A nanobody against a HIRAN domain-containing protein

The target is a HIRAN domain-containing protein, and the sequence used may be just one domain of it.

Target sequence: MSQMRTYIVGSVHHKGAREAIADLRTDEVLTLRREPHNQYDRNAVAVYDACGQMLGYIPRQDAPAVAKVLDLKLPAVAKCRAKGTTSVEINWETKQYEQQP

Starting nanobody: QVQLQESGGGLVQAGGSLRLSCAASGRTSSILAMGWFRQAPGKEREFVAAINWSRGSTNYADSVKGRFTISRDNAKNTVYLQMNSLKPEDTAVYYCAAVVLTEKSVIDKYWGQGTQVTVSS

Predicted complex (target, then binder):
């Protein structure tokens, strides 16, 4: 298993996102959605809660690594690291080595 | 694997009320959220309401806020949708959905077979 600590950005631009983040619980599972055709970032990864509430995006500096995991279809789980914060931990399954094609 | 059984649909006059139920069975400890979608003839399936399974927070489509209430009974693994002040525009097949974390650490969504709600004017 491999891990990244990252965070959610852009919440001010999405209806209800800041309020939803304030209600997140430690270890709450979040969903990641790839946006490969996003006009601002081809590596864009959107973050939602389990109820479908948009929370924001993975920041540009971390998005390439997360997008690679998702594009390779590796099992991955994102979760809130600390109650009421934008802090996120992403864990994904690695095979023998992460250099898989 | 999660199985979903919906009930409570039917025919009701405008202004009336219905309560939908959806019982989950199987690997229910992996449920992250449950909710309802609906699909009217000739339209795309649309979100209605959802409830976070651990913290109980709710999310509603704007078209149903103030009229519909989602709730849960964790002991029975059941989600409810109380639909008040029903309008003809609420006529649709209502589908229960569950968001599930699988054993392979994949988030997946399961659907019920749907229950018809018809609101006559």
């Amino acid at each position: 298993m491999s891990q990244m600590r990252t965070y959610i950005v852009g919440s001010v631009h999405h209806k209800g996102a800041r309020e939803a983040i304030a209600d997140l619980r430690t270890d709450e599972v979040l969903t990641l959605r790839r946006e490969p055709h996003n006009q601002y970032d081809r590596n864009a990864v959107a973050v939602y809660d389990a109820c479908g509430q948009m929370l924001g995006y993975i920041p540009r500096q971390d998005a390439p690594a997360v997008a690679k995991v998702l594009d390779l279809k590796l099992p991955a789980v994102a979760k809130c690291r600390a109650k009421g914060t934008t802090s996120v931990e992403i864990n994904w399954e690695t095979k023998q080595y992460e250099q898989q094609p | 694997q999660v199985q979903l059984q919906e009930s409570g649909g039917g025919l009701v006059q405008a202004g009336g009320s219905l309560r939908l139920s959806c019982a989950a069975s199987g690997r229910t400890s992996s449920i992250l959220a449950m909710g309802w979608f609906r699909q009217a003839p000739g339209k795309e399936r649309e979100f209605v309401a959802a409830i976070n399974w651990s913290r109980g927070s709710t999310n509603y489509a704007d078209s149903v806020k103030g009229r519909f209430t989602i709730s849960r009974d964790n002991a029975k693994n059941t989600v409810y949708l109380q639909m008040n002040s029903l309008k003809p525009e609420d006529t649709a097949v209502y589908y229960c959905a569950a968001v599930v974390l699988t054993e392979k650490s994949v988030i997946d969504k399961y659907w019920g077979q749907g229950t018809q709600v018809t609101v006559s004017s």

Both chains are numbered sequentially, with no antibody numbering scheme. The structures are computed, and every verdict on binding comes from a predicted interface rather than a measurement.

The site centres on the target's Glu28 to Thr31 strand and the loop around its Cys51. The nanobody's CDR1 rests on Val29, Ala50 and Cys51 of the target. CDR2 meets Cys51 and a charged patch of Asp23, Arg25, Glu28 and Asp49, while CDR3 lies against Val29, Thr31 and Pro75. Framework Asp62 forms a salt bridge with the target's Lys15. This design is our initial running best.

1. N52D+S57D changes two CDR2 residues: Asn52, which hydrogen-bonds to the target's Glu28, and Ser57, which grazes its Cys51. In summary, the pair is a large predicted setback. The variant has no reliable pose. Two new carboxylates near an acidic patch probably meet repulsion, though we cannot divide the blame between them.

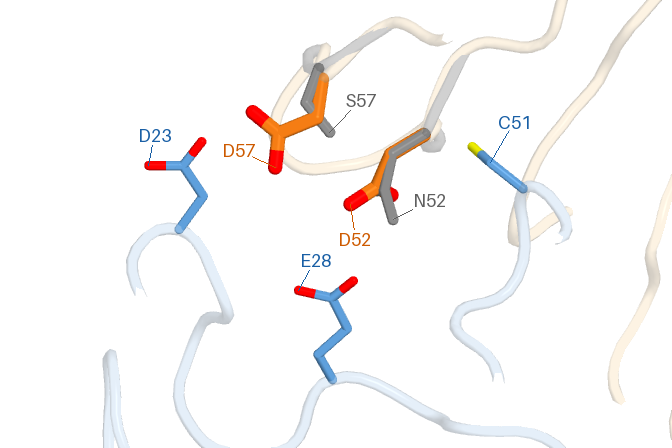
N52D+S57D laid onto the earlier design's pose near Asp23, Glu28 and Cys51, with old side chains gray, new ones orange and target residues blue. Dashes in these pictures mark polar contacts in a single prediction; the description keeps to bonds found in a majority of the models.

2. N52Y replaces only Asn52, the hydrogen-bond partner of the target's Glu28. For this binder, the change is predicted to hinder binding severely. No convincing complex emerges. Tyrosine adds no charge, so the likely trouble is a ring too large for the space between the target's Glu28 and Cys51.

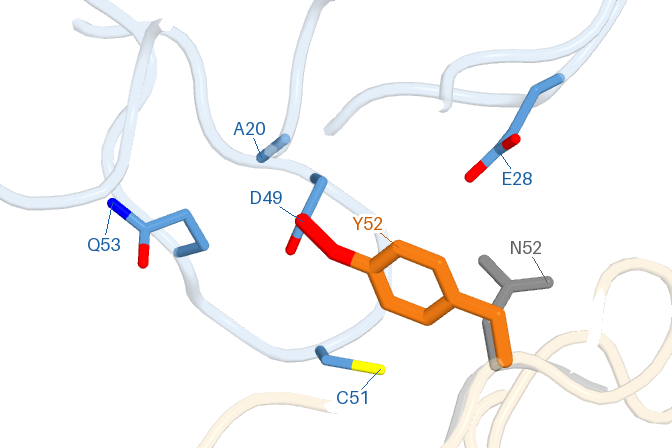
N52Y with the target's Glu28, Asp49, Cys51 and Gln53.

3. I107N changes a CDR3 isoleucine that packs against the target's Val29 and Thr31. With I107N, the predicted association seems to hold. The asparagine finds no lasting contact, which suggests that this packing contributes little here. The starting design remains the running best.

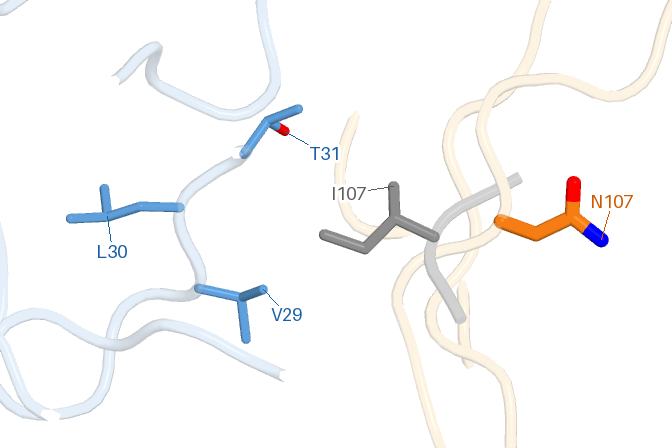
I107N beside the target's Val29, Leu30 and Thr31.

4. S57A+N59L alters CDR2, where Ser57 brushes the target's Cys51 and Asn59 lightly touches Cys51, Gly52 and Gln53. The short version: likely better binding in the model, and both changes are carried forward. Ala57 remains a marginal contact, but Leu59 packs against all three loop residues, and the binder's Leu101 picks up the target's Val77. A nonpolar side chain covering the loop is a plausible explanation, although neither change is tested alone.

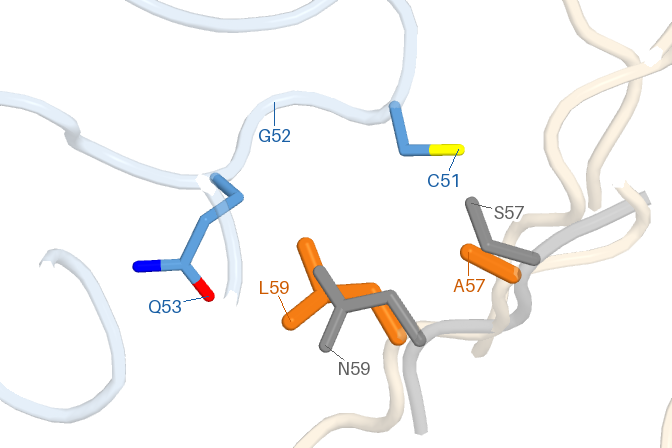
S57A+N59L at the target's Cys51, Gly52 and Gln53.

5. L32M changes the CDR1 leucine that rests on the target's Val29. With L32M in place, the binder is predicted to underperform the running best. Methionine keeps Val29 and reaches the target's Ala50, but the CDR3 contacts shift: Ser105 gains the target's Val77, while Leu101 loses it and Val106 loses Pro75. The longer side chain may alter how the neighbouring loop sits, at a cost that outweighs its extra reach.

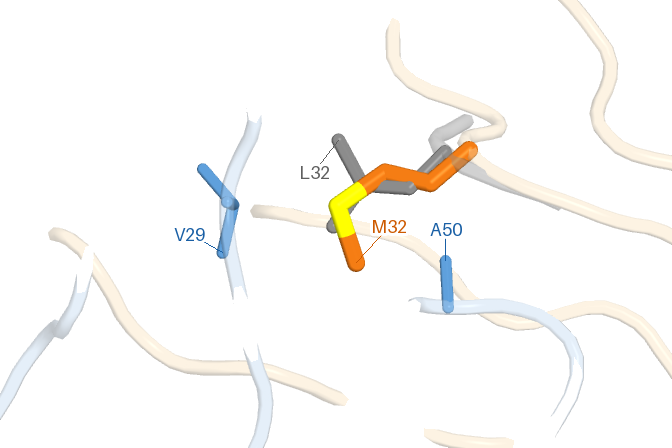
L32M next to the target's Val29 and Ala50.

6. R55K changes the CDR2 arginine that packs on the target's Asp23, Arg25 and Glu28 and forms salt bridges with Glu28 and Asp49. Swapped into the running best, it boosts predicted binding and is kept. Lys55 still lies along Arg25 and Glu28, but now pairs with Asp23 and Glu28 and hydrogen-bonds to the Asp23 backbone. Its compact ammonium group probably fits this spot better than a broad guanidinium. The gain comes even though the binder's Asn52 loses its hydrogen bond to Glu28 and Leu101 loosens from Val77.

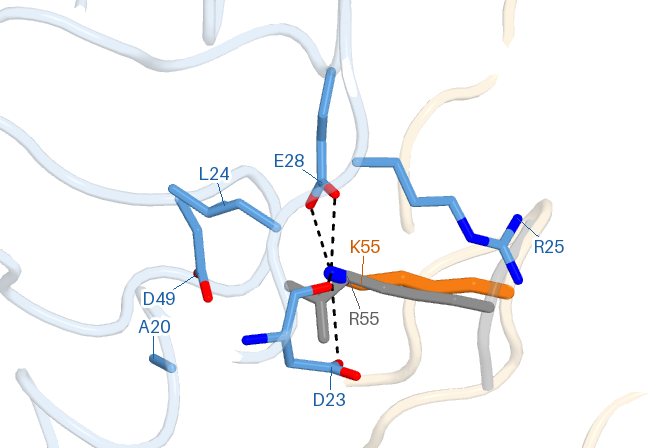
R55K among the target's Asp23, Arg25, Glu28 and Asp49.

7. S105L changes a CDR3 serine that now sits against the target's Val77. In summary, it is a predicted improvement, and the variant becomes the running best. Leu105 packs on the target's Met1, Val77 and Asn91, and its backbone hydrogen-bonds to that of Ala76. The likely benefit is that a larger, uncharged side chain covers surface that serine leaves open.

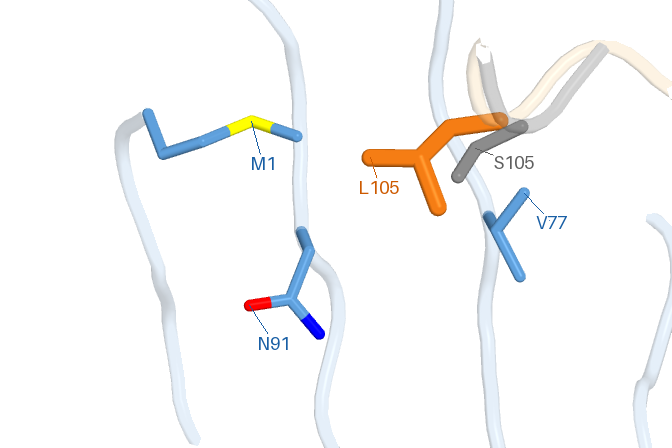
S105L with the target's Met1, Val77 and Asn91.

8. L101Y changes a CDR3 leucine that only skims the target's Val29 and Val77. For this binder, the change is predicted to be binding-neutral. Tyrosine does pack on both valines, and the contacts do not explain why that brings no gain. Leu101 stays.

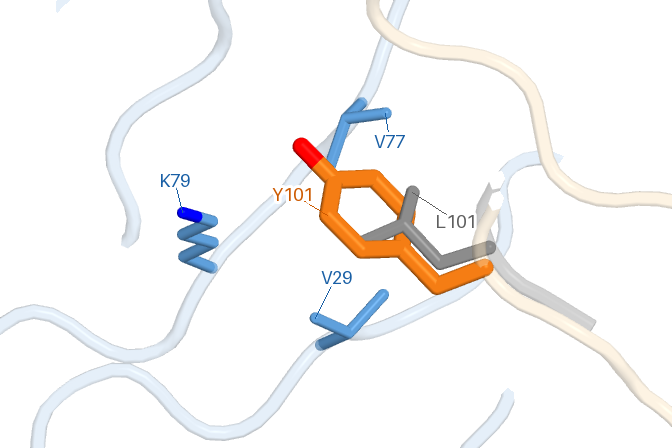
L101Y near the target's Val29, Val77 and Lys79.

9. K55R restores arginine in place of the lysine that engages the target's Asp23, Arg25 and Glu28. With K55R, the modelled association seems to deteriorate. Arginine pairs with Glu28 and Asp49 again and the binder's Asn52 regains its hydrogen bond, but the salt bridge and backbone hydrogen bond to Asp23 disappear. The same preference in a second background suggests that the polar contacts with Asp23 are the more valuable set.

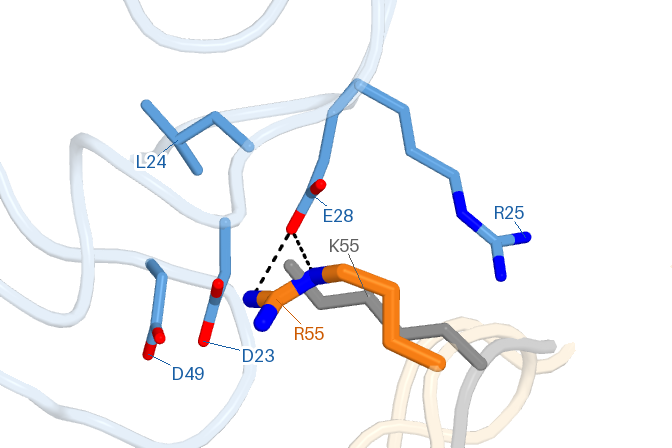
K55R with the target's Asp23, Arg25, Glu28 and Asp49.

10. L105Y replaces the leucine that packs on the target's Met1, Val77 and Asn91 and makes a backbone hydrogen bond with Ala76. The short version: likely no change in predicted binding, so leucine stays. Tyrosine keeps the backbone bond, gives up Met1 and spreads over Pro75, Ala76, Val77, Asn91, Trp92 and Glu93. The site appears open enough to accept a ring without rewarding it.

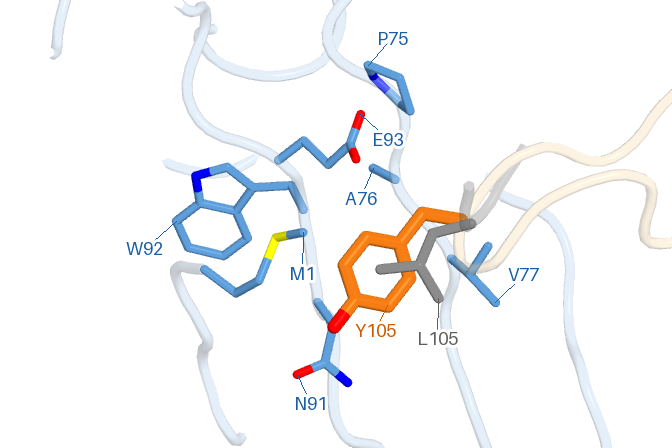
L105Y against the target's Pro75, Ala76, Val77, Asn91, Trp92 and Glu93.

11. L59I+L105E changes two binder leucines, Leu59 on the target's Cys51 to Gln53 loop and Leu105 on its Met1, Val77 and Asn91. With both in place, the binder is predicted to fall far short of the running best. It has no dependable pose. A charge on a largely nonpolar patch is the more obvious suspect, but this variant cannot separate that from the altered branching at position 59.

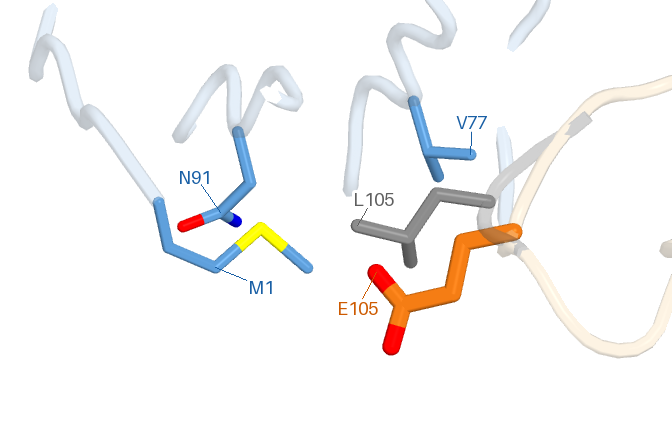
L105E from the L59I+L105E variant, laid onto the earlier design's pose beside the target's Met1, Val77 and Asn91.

12. L105T puts a smaller, partly polar residue where leucine contacts the target's Met1, Ala76, Val77 and Asn91. Swapped into the running best, it does not appreciably alter predicted binding and is not adopted. Threonine keeps the backbone bond to Ala76 and packs on Met1, Pro75, Asn91 and Trp92, while the binder's Ile107 slips off Val29. Apparently a small branched side chain covers enough of this patch, and a hydroxyl is acceptable.

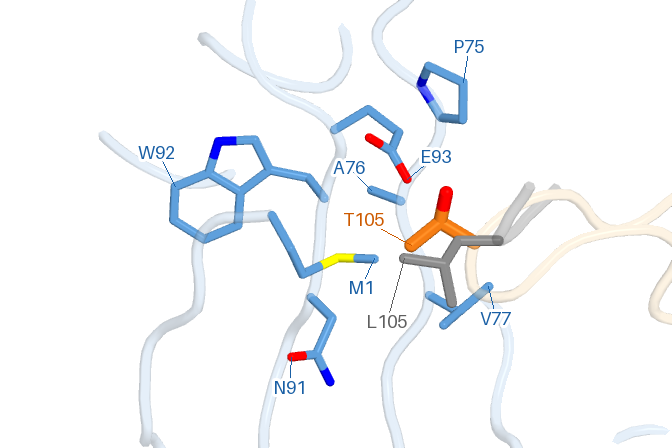
L105T with the target's Met1, Pro75, Ala76, Asn91 and Trp92.

13. K55D reverses the charge of the binder residue that pairs with the target's Asp23 and Glu28. In summary, this is a major predicted setback. The model settles on no credible pose. Aspartate cannot make either salt bridge and is probably repelled by the carboxylates that lysine and arginine both exploit.

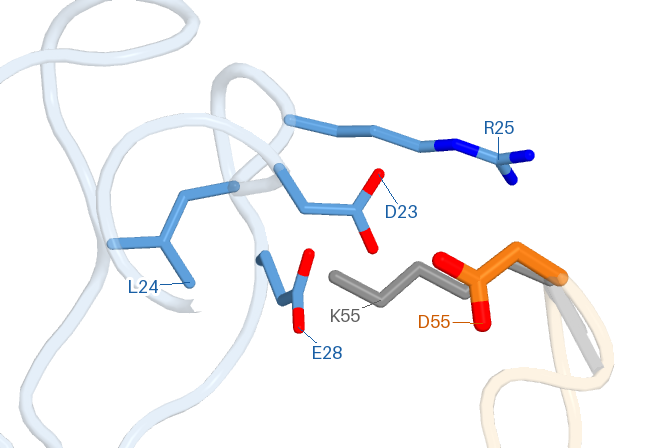
K55D laid onto the earlier design's pose near the target's Asp23, Arg25 and Glu28.

14. A50L enlarges the binder's own Ala50, a CDR2 residue that packs on the target's Cys51. For this binder, the change is expected to hinder binding greatly. The complex can no longer be placed with confidence. Alanine already touches the loop, so leucine most likely has no room and holds the two surfaces apart.

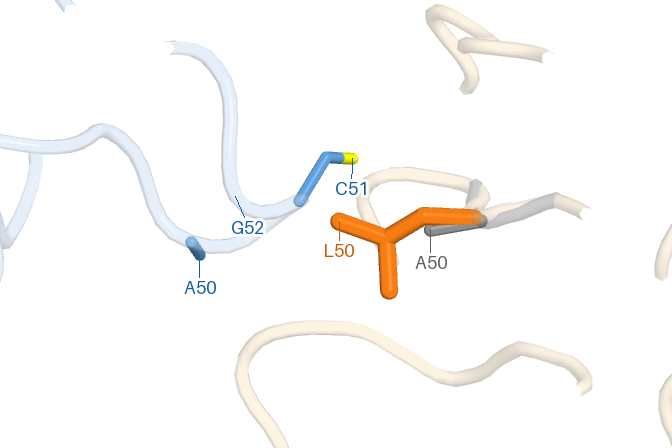
The binder's A50L laid onto the earlier design's pose beside the target's Ala50, Cys51 and Gly52.

15. L105I substitutes an isomer for the leucine that sits on the target's Met1, Val77 and Asn91 and bonds to the Ala76 backbone. With L105I, the computed association seems to hold, and the running best is unchanged. Isoleucine packs on those residues plus Pro75 and Trp92, but the backbone hydrogen bond is gone, as is the contact between the binder's Ile107 and Val29. That bond therefore looks dispensable when the patch is well covered.

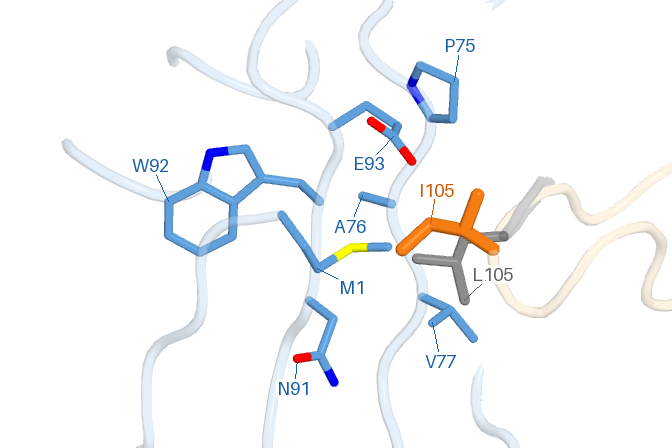
L105I against the target's Met1, Pro75, Ala76, Val77, Asn91 and Trp92.

16. L105E, now on its own, replaces the leucine contacting the target's Met1, Ala76, Val77 and Asn91. The short version: likely much worse binding, by prediction. No trustworthy pose remains. Since uncharged residues of several sizes fit here, the charge is the probable cause, through the cost of burying a carboxylate and perhaps repulsion from the target's nearby Glu93. This change alone could account for variant 11, leaving the effect of L59I unknown.

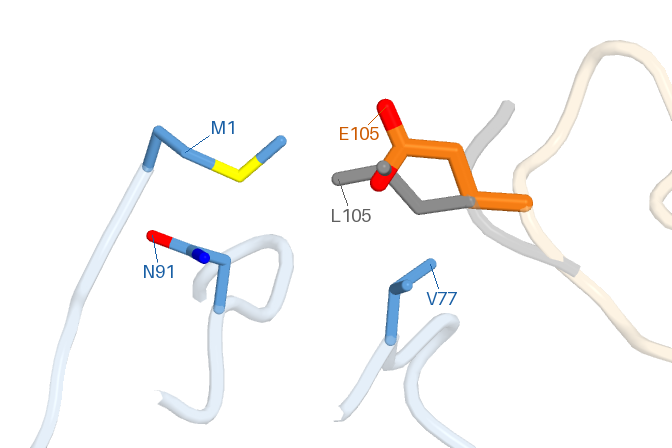
L105E laid onto the earlier design's pose with the target's Met1, Val77 and Asn91.

The best design overall is variant 7, which carries R55K+S57A+N59L+S105L. It has a confidently modelled interface and is predicted to bind far better than the starting nanobody.

Final sequence: QVQLQESGGGLVQAGGSLRLSCAASGRTSSILAMGWFRQAPGKEREFVAAINWSKGATLYADSVKGRFTISRDNAKNTVYLQMNSLKPEDTAVYYCAAVVLTEKLVIDKYWGQGTQVTVSS

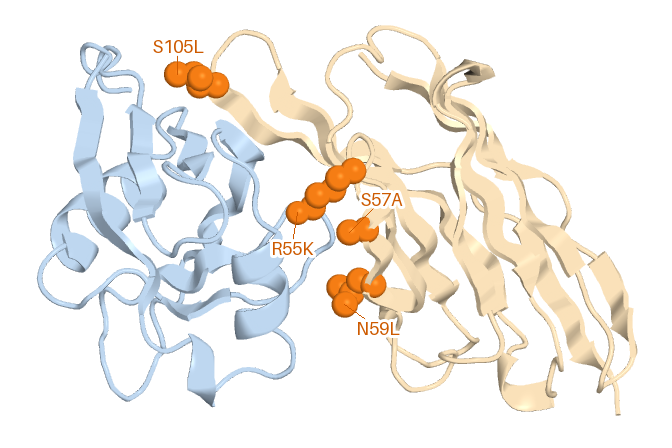
The whole final complex, with the target pale blue, the binder pale orange and the side chains that differ from the start as orange spheres.

The predictions favor a binder that serves three parts of this target. The acidic patch at Asp23 and Glu28 wants a positive charge from binder position 55, with lysine preferred to arginine. The Cys51 loop suits close nonpolar packing: a small alanine at binder position 50, and Leu59 together with Ala57, which are supported only as a pair. The surface around the target's Met1, Val77 and Asn91 wants an uncharged residue larger than serine at position 105, where leucine, isoleucine, threonine and tyrosine do about equally well.

Elsewhere on the binder, leucine is favored over methionine at 32, while 101 and 107 tolerate the changes tried. Ala33, Asp62 and Val106 also contact the target but are never varied. The predictions argue against acidic residues at 55, at 105, or at 52 and 57 together, and against bulky side chains at 50 and 52.